# Fitting a Minibinder to a Sandwich of Strand, Loop and Acid: Substitutions on an RnfC Domain

The target is the RnfC barrel sandwich hybrid domain-containing protein from Bacillota. The binder is an 89-residue minibinder. Every structure and binding outcome below is computed; none is a laboratory measurement.

Target sequence: MTNISLEPEVVYIAKSQHVGAPAIPVVSVGDHVSSGQLIGKIPENSLGAAIHASISGTVVEIGNSFIAVRRD

Starting binder sequence: SIYNINQTFPLKPSKDGKTFDLYFEVDGDNIVLTYEKGKNGITIYKDGRTEEYELTDDVVDKIDILDDYEKAAVKIAVPVLREIIAKNQ

Here is the predicted structure of the unmutated complex.
Amino acid sequence: MTNISLEPEVVYIAKSQHVGAPAIPVVSVGDHVSSGQLIGKIPENSLGAAIHASISGTVVEIGNSFIAVRRD
Amino acid sequence: SIYNINQTFPLKPSKDGKTFDLYFEVDGDNIVLTYEKGKNGITIYKDGRTEEYELTDDVVDKIDILDDYEKAAVKIAVPVLREIIAKNQ
């Protein structure tokens, strides 16, 4: 455990954080994001939670279930 | 929001690329989920204990070493992990 860093190069941010529809990405692959920046919005007229970047970095992948950000 | 803290799942591949670790911190507890390429299962680490489970739709409900809050956090991560597994098989 001590040899495993909790600072990985890429983090995966789930688009579904609660009951309801997955958040809709408001960023694209290649965009730089700041920690705390809104990256996924609640679908209109839907239950769900907005999602925000947990780190500063570059969006490297947007999948069906996640937005992936590479750490600066 | 509390969801911002729980939305991030650091992922670390092993040096040989064969295994992938997802890290969680829930109420001060550190949990690691590990998947191995080519297998249909996950390894759960918590508090020095390691357990292995088949990756079924209800796997998280079966993980006895996790409390209800930890299970809720892991359930958010499972769809992400399944997609990563599918892309890396």

The site poses a mixed chemical problem. The target offers a strand, V10 to A14, with backbone groups to pair and nonpolar side chains to cover. Around it lie polar loops, including Q17 and H18, H52 and S54, and G63 to S65, plus an acid, E61.

The starting binder answers with two elements. In its first strand, Q7 and F9 pair backbone to backbone with target A14 and Y12, while T8, P10 and L11 rest on S54, P8 and Y12. In its helix, I76 meets Q17, V80 covers A14, S65 and F66, I84 covers Y12, E83 hydrogen-bonds in the 63–65 loop, and K87 forms a salt bridge with E61. Y23, on the second strand, reaches I4 and L6. This design is the first current lead.

## N to Q at position 6

Does N to Q at position 6, in the loop before the binder's first strand, reduce the hold on the target?

Prediction: No, the hold is essentially unaffected, and the current lead stays. N6 makes only slight contact with target Q17. Q6 grazes Q17 and H52 as the modelled pose shifts. Both side chains are polar amides, so the longer one probably adds reach without a firm new interaction.

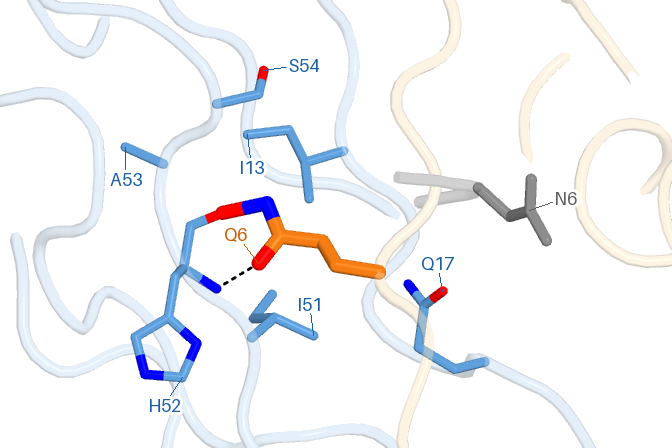
Close-up of N6Q, with the old binder laid onto the new pose: old side chain gray, new one orange, and target residues, including Q17 and H52, blue. Only one of the repeated predictions is pictured each time, with dashes for its possible hydrogen bonds; the description keeps to bonds found in a majority of the models.

## K to L at position 12, P to L at position 79, E to T at position 83

Any binding penalty from K to L at position 12 on the first strand, with P to L at position 79 and E to T at position 83 on the helix?

Prediction: Yes, a large penalty; the lead is unchanged. K12 and P79 have only marginal contacts, with S5 and S65. E83 does far more, packing on G63, N64 and F66 and hydrogen-bonding to S65 and the backbone of N64 and S65. The mutant has no reliably modelled placement. Loss of the acid's charge may contribute, but the three substitutions are not separated.

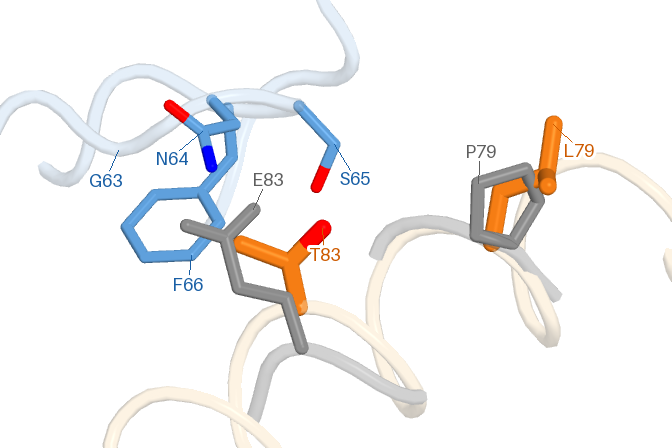
Close-up of E83T and P79L, with the variant laid onto the earlier design's pose, near target G63, N64, S65 and F66.

## K to V at position 12, E to K at position 83, I to A at position 84

Evaluate K to V at position 12, E to K at position 83 and I to A at position 84: better binder, worse binder, or equivalent?

Prediction: Worse binder, by a wide margin, so the lead stands. The helix substitutions replace E83, with its hydrogen bonds to the 63–65 loop, and I84, which covers Y12. The model cannot place this mutant dependably. Reversing the charge at 83 and shrinking the nonpolar surface at 84 are both plausible causes, and the trial cannot divide the blame.

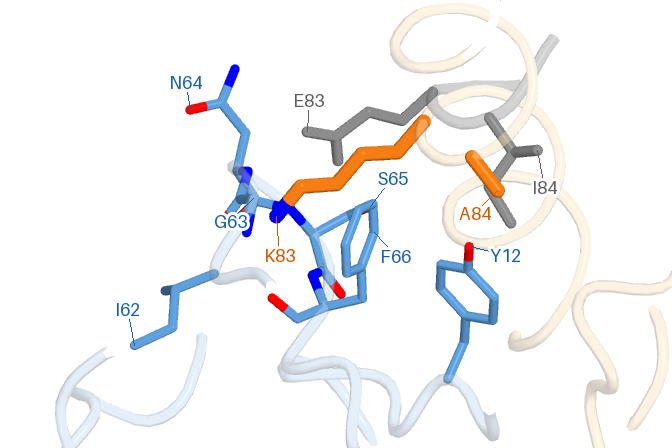
Close-up of E83K and I84A, with the variant laid onto the earlier design's pose, near target Y12, N64, S65 and F66.

## F to L at position 9, E to N at position 83, I to Y at position 84

Does the set F to L at position 9, E to N at position 83 and I to Y at position 84 improve binding to the target?

Prediction: No, it makes binding much worse, and the lead is kept. In the lead, F9 pairs with Y12 through its backbone, E83 serves the 63–65 loop and I84 rests on Y12. No trustworthy pose emerges for the mutant. Asparagine is polar but lacks glutamate's charge, which may matter at 83; the other two substitutions remain possible contributors.

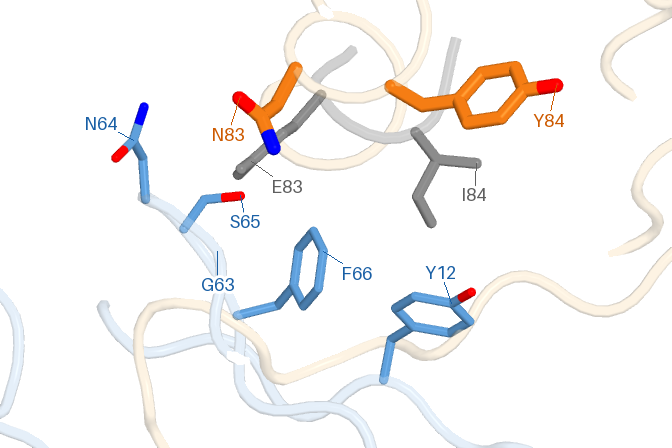
Close-up of E83N and I84Y, with the variant laid onto the earlier design's pose, near target Y12, G63, N64, S65 and F66.

## K to P at position 12, E to W at position 83, K to M at position 87

Do K to P at position 12, E to W at position 83 and K to M at position 87 weaken or strengthen binding to the target?

Prediction: They weaken it severely; the lead does not change. Two helix residues with polar roles are replaced: E83, hydrogen-bonded around N64 and S65, and K87, salt-bridged to E61. Methionine carries no charge, so it cannot keep that salt bridge. The mutant's pose is too uncertain to read, and the share owed to each substitution is unknown.

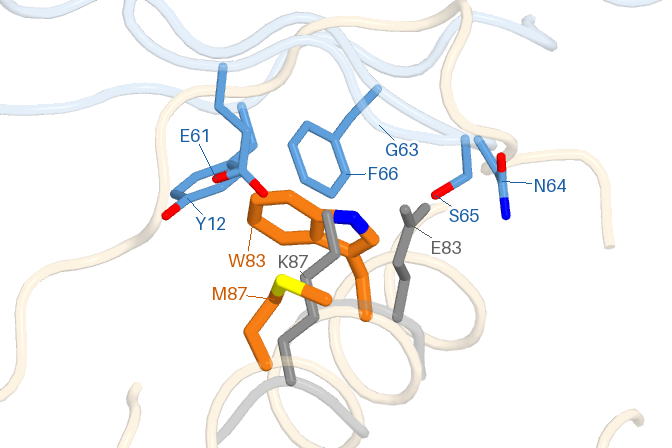
Close-up of E83W and K87M, with the variant laid onto the earlier design's pose, near target Y12, E61, N64 and S65.

## N to Q at position 4, Q to R at position 7, V to I at position 80

Is predicted binding lower or higher after N to Q at position 4 in the loop, Q to R at position 7 on the first strand and V to I at position 80 on the helix?

Prediction: Neither; it is essentially the same, and the lead remains. Position 4 has no lasting target contact before or after. R7 keeps the backbone pairing with A14 and adds packing on Q17. I80 retains V80's contacts with A14, S65 and F66 and adds Y12. The pose shifts, and the extra contacts bring no predicted gain; the contacts alone do not say why.

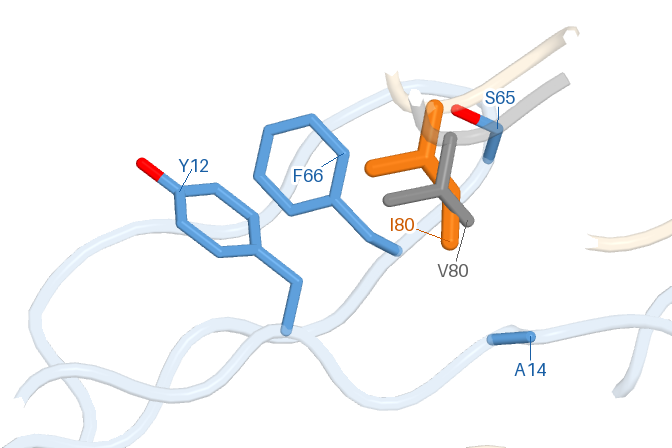
Close-up of V80I beside target Y12, A14, S65 and F66.

## I to F at position 84

Does I to F at position 84, on the helix, loosen the binder's hold?

Prediction: Yes, the hold is reduced, and the lead stays. I84 packs on target Y12, but the mutant's contacts cannot be assigned with confidence. This is a lone substitution, so the loss belongs to it. Phenylalanine is also nonpolar, which suggests that size or shape, rather than greasiness alone, matters here.

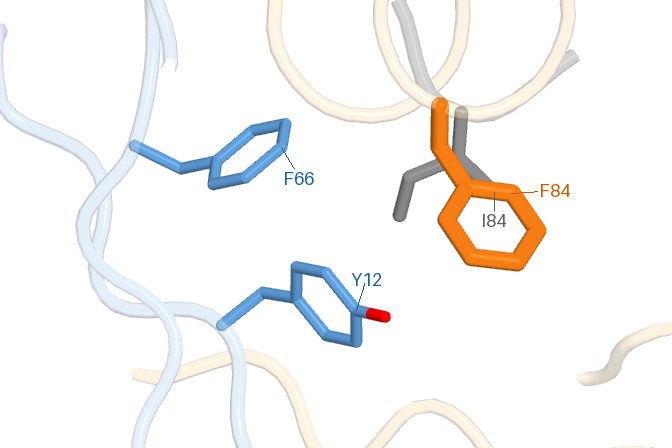
Close-up of I84F near target Y12 and F66.

## N to Q at position 6, Q to L at position 7, F to M at position 9

Any binding penalty from combining N to Q at position 6 with Q to L at position 7 and F to M at position 9?

Prediction: None; it is a large bonus, and all three substitutions enter the new current lead. Q6 now packs on I13 and I51, its side chain hydrogen-bonds to the backbone of H52, and its own backbone bonds to Q17. L7 and M9 keep the strand pairing with A14 and Y12, and M9 also packs on Y12. I76 gains H18, while Y23 loses I4. N6Q alone is neutral, so the gain probably depends on the other substitutions or on the combination.

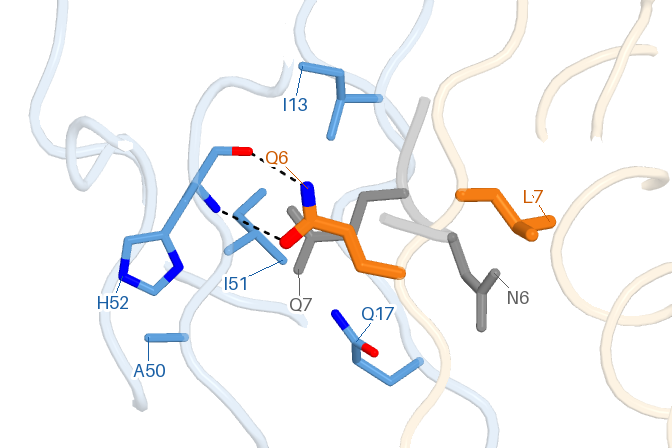
Close-up of N6Q and Q7L, with the old binder laid onto the new pose, near target I13, Q17, I51 and H52.

## V to T at position 80

Evaluate V to T at position 80, on the helix: better binder, worse binder, or equivalent?

Prediction: Worse binder, and far worse; the lead is retained. V80 covers A14, S65 and F66. T80 hydrogen-bonds to S65, including its backbone, and still packs on F66, but loses A14. The pose also shifts, and Q6 gives up I13, I51 and its bond to H52. The likeliest reading is that added polarity at 80 does not repay the lost nonpolar cover.

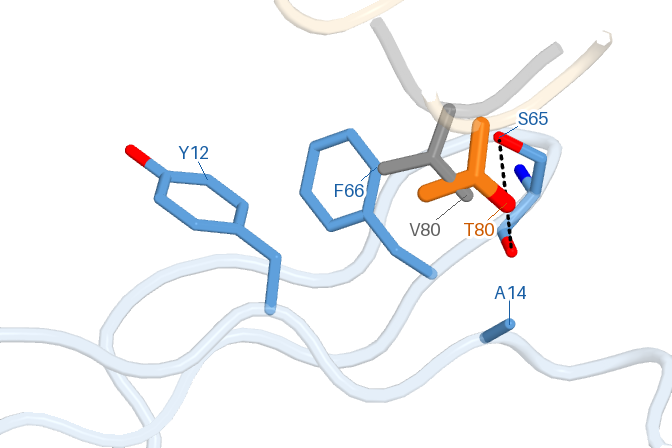
Close-up of V80T beside target Y12, A14, S65 and F66.

## M to Q at position 9, I to V at position 84, K to Y at position 87

Does the trio M to Q at position 9, I to V at position 84 and K to Y at position 87 improve binding to the target?

Prediction: No, it makes binding much worse, leaving the lead in place. Q9 loses both the backbone pairing and the packing on Y12, keeping only a faint touch on P8. V84 still covers Y12 and adds F66. Y87 packs on E61 but, being uncharged, cannot replace lysine's salt bridge. L7's pairing with A14 also disappears as the pose shifts. The separate effects are unresolved.

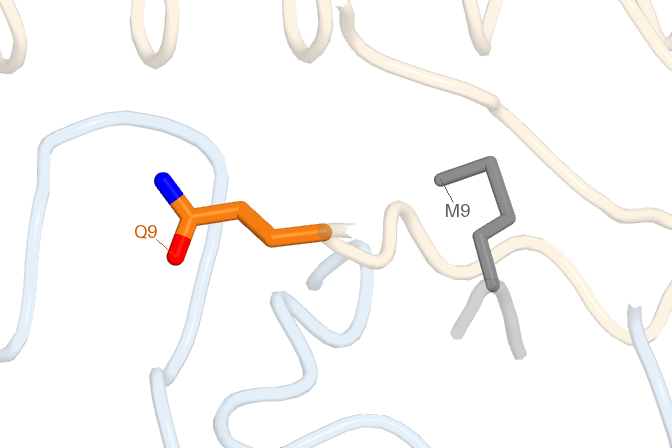
Close-up of M9Q, with the old binder laid onto the new pose; no target residue is close enough to be drawn.

## S to L at position 1, I to S at position 76, V to F at position 80

Do S to L at position 1, I to S at position 76 and V to F at position 80 weaken or strengthen binding to the target?

Prediction: They weaken it greatly, and the lead holds. S1, in the loop, has no stable contact to lose. On the helix, I76 packs on Q17 and H18, and V80 on A14, S65 and F66. The mutant yields no dependable contacts. Serine's small polar side chain offers less nonpolar surface than isoleucine, a possible factor, though V80F could matter as much.

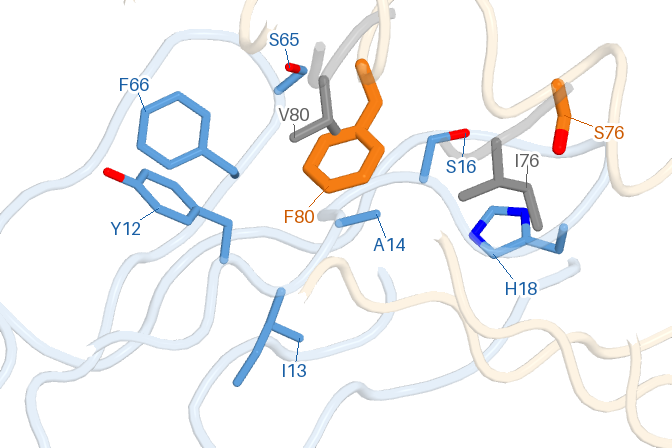
Close-up of V80F and I76S near target Y12, A14, H18, S65 and F66.

## I to S at position 2

Is predicted binding lower or higher after I to S at position 2, in the binder's opening loop?

Prediction: Higher, and S2 joins the current lead. I2 has no settled contact with the target, while S2 just brushes V19. So slight a touch hardly explains the improvement. Removing an exposed nonpolar side chain may help, but the contacts do not establish it.

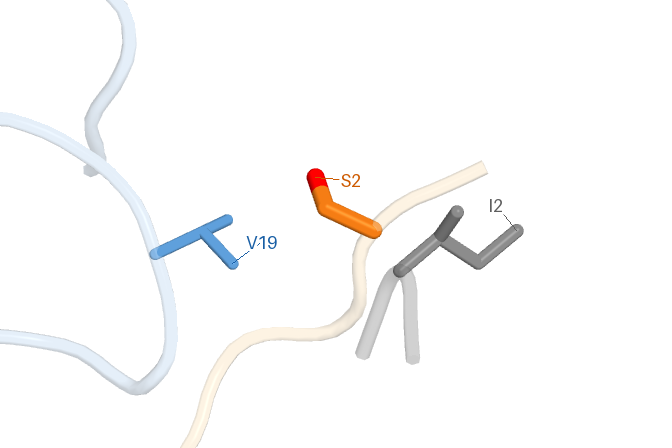
Close-up of I2S near target V19.

## P to A at position 10, P to K at position 13, D to A at position 29

Does combining P to A at position 10 and P to K at position 13, both on the first strand, with D to A at position 29 on the third reduce the binder's grip?

Prediction: No, the grip becomes firmer, and all three substitutions are carried into the new lead. P10 packs on E9 and V11; A10 packs on P8 instead. Positions 13 and 29 have no steady target contact in either design. Elsewhere, M9 gains packing on Y12 while V80 loses A14. The source of the gain is not isolated, and the contacts leave it open.

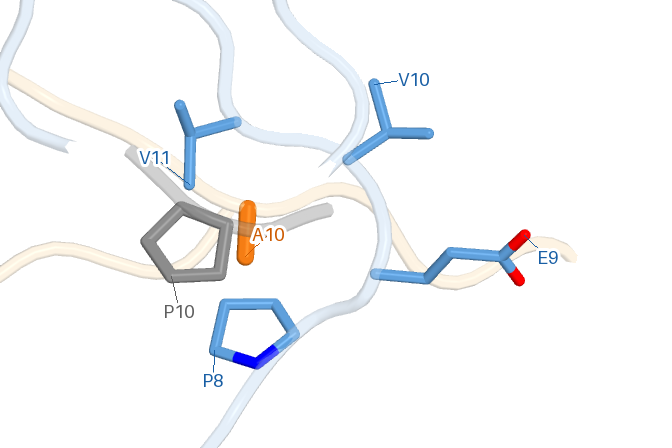
Close-up of P10A near target P8, E9, V10 and V11.

## A to V at position 10

Any binding penalty from A to V at position 10, on the first strand?

Prediction: None, and no bonus either; A10 stays in the lead. Both side chains pack on P8, and K75 on the helix picks up contact with H18. Alanine and valine are both nonpolar, so this spot probably tolerates a modest change in size.

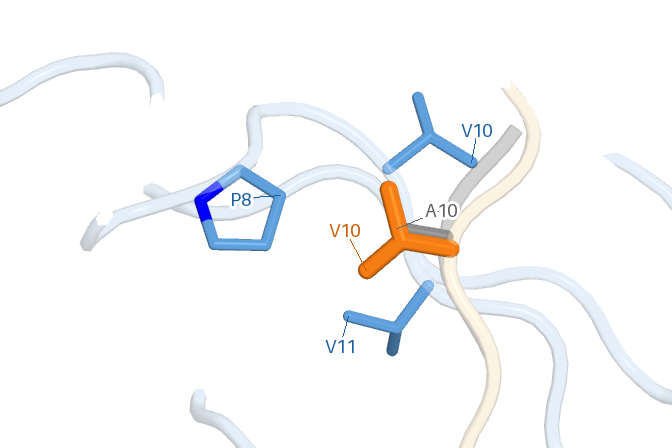
Close-up of A10V near target P8, V10 and V11.

## L to M at position 7, L to W at position 11, V to A at position 80

Evaluate L to M at position 7 and L to W at position 11 on the first strand, with V to A at position 80 on the helix: better binder, worse binder, or equivalent?

Prediction: Worse binder, by a large margin; the lead persists. M7 loses the backbone pairing with A14, leaving light touches on Y12, I13 and A14. W11 still packs on Y12 and adds a hydrogen bond to it. A80 only skims S65 and F66, where V80 packs. Alanine's smaller surface may contribute, but the three effects are entangled.

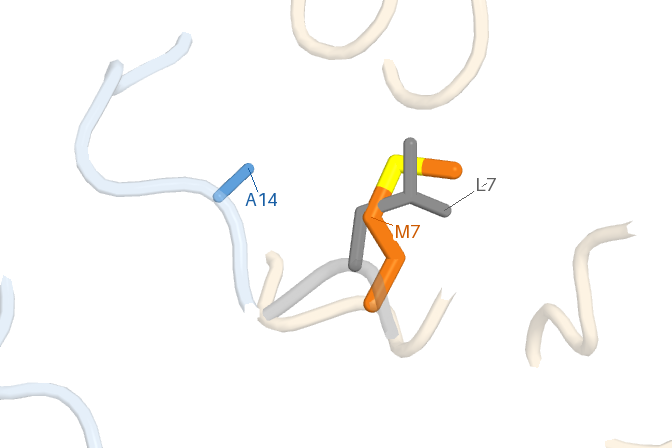
Close-up of L7M near target A14.

## Q to N at position 6, L to N at position 7, M to F at position 9

Does the set Q to N at position 6, L to N at position 7 and M to F at position 9 improve binding to the target?

Prediction: No, it makes binding worse, so the lead is unchanged. Q6 packs on I13 and I51 and hydrogen-bonds to S54 and the backbone of H52; N6 keeps no lasting contact. N7 and F9 preserve the backbone pairing with A14 and Y12, but F9 loses M9's side-chain packing on Y12 and A14. Asparagine's shorter reach at 6 may explain part of the loss; the set does not isolate it.

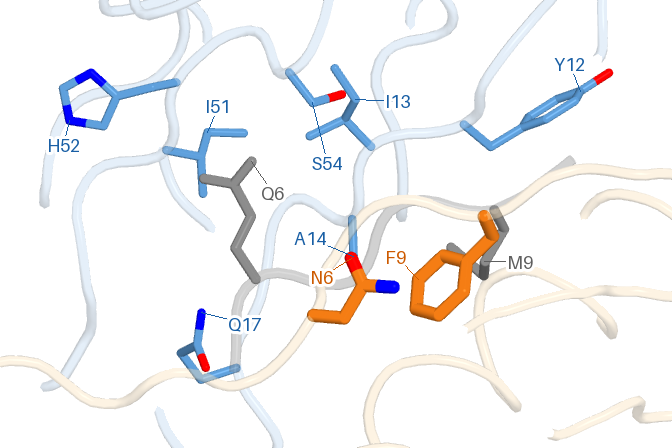
Close-up of M9F and Q6N near target Y12, I13, A14, I51, H52 and S54.

## The best design and what this target wants

The overall best design carries S2, Q6, L7, M9, A10, K13 and A29, and is predicted to be far better than the start.

Final binder sequence: SSYNIQLTMALKKSKDGKTFDLYFEVDGANIVLTYEKGKNGITIYKDGRTEEYELTDDVVDKIDILDDYEKAAVKIAVPVLREIIAKNQ

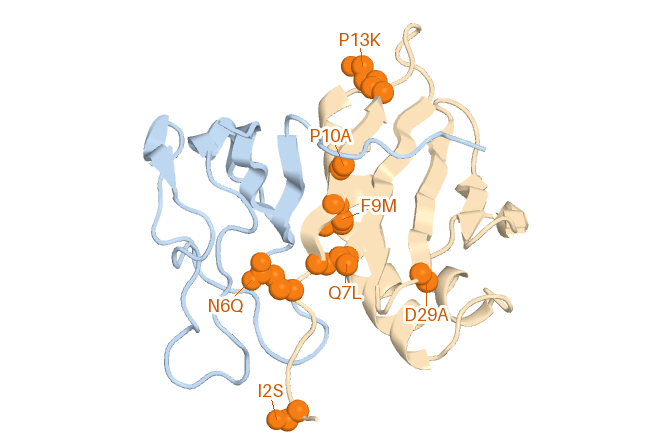
The whole final complex, with the target pale blue, the binder pale orange, and the side chains that differ from the start shown as orange spheres.

The predictions favor a first strand that pairs with the target's Y12 and A14 through the backbone of positions 9 and 7. Leucine at 7 and methionine at 9 belong to the best design, though neither is tested alone. Pairing is not sufficient: the mutant with N6, N7 and F9 keeps it and still scores worse. Glutamine at 6 can reach I13, I51, H52 and S54, but its value seems to depend on its neighbors. Position 10 accepts small nonpolar side chains against P8.

On the helix, position 80 wants a nonpolar side chain over S65 and F66. Threonine alone is strongly disfavored; isoleucine appears tolerable in a neutral combination, while alanine and phenylalanine occur only in losing ones. Isoleucine suits 84, over Y12, and phenylalanine there is a predicted loss by itself. Isoleucine at 76 covers Q17 and H18, though its replacement is never tested alone.

Charge matters most plausibly at two helix positions. Glutamate at 83 serves the loop from G63 to S65, and lysine at 87 pairs with E61. Every mutant that replaces either is predicted to be far worse, but always alongside other substitutions, so keeping both is prudent rather than proven. The same caution covers lysine at 12, whose contact is slight. Away from the main contacts, serine at 2 is favored on its own, for reasons the interface does not reveal.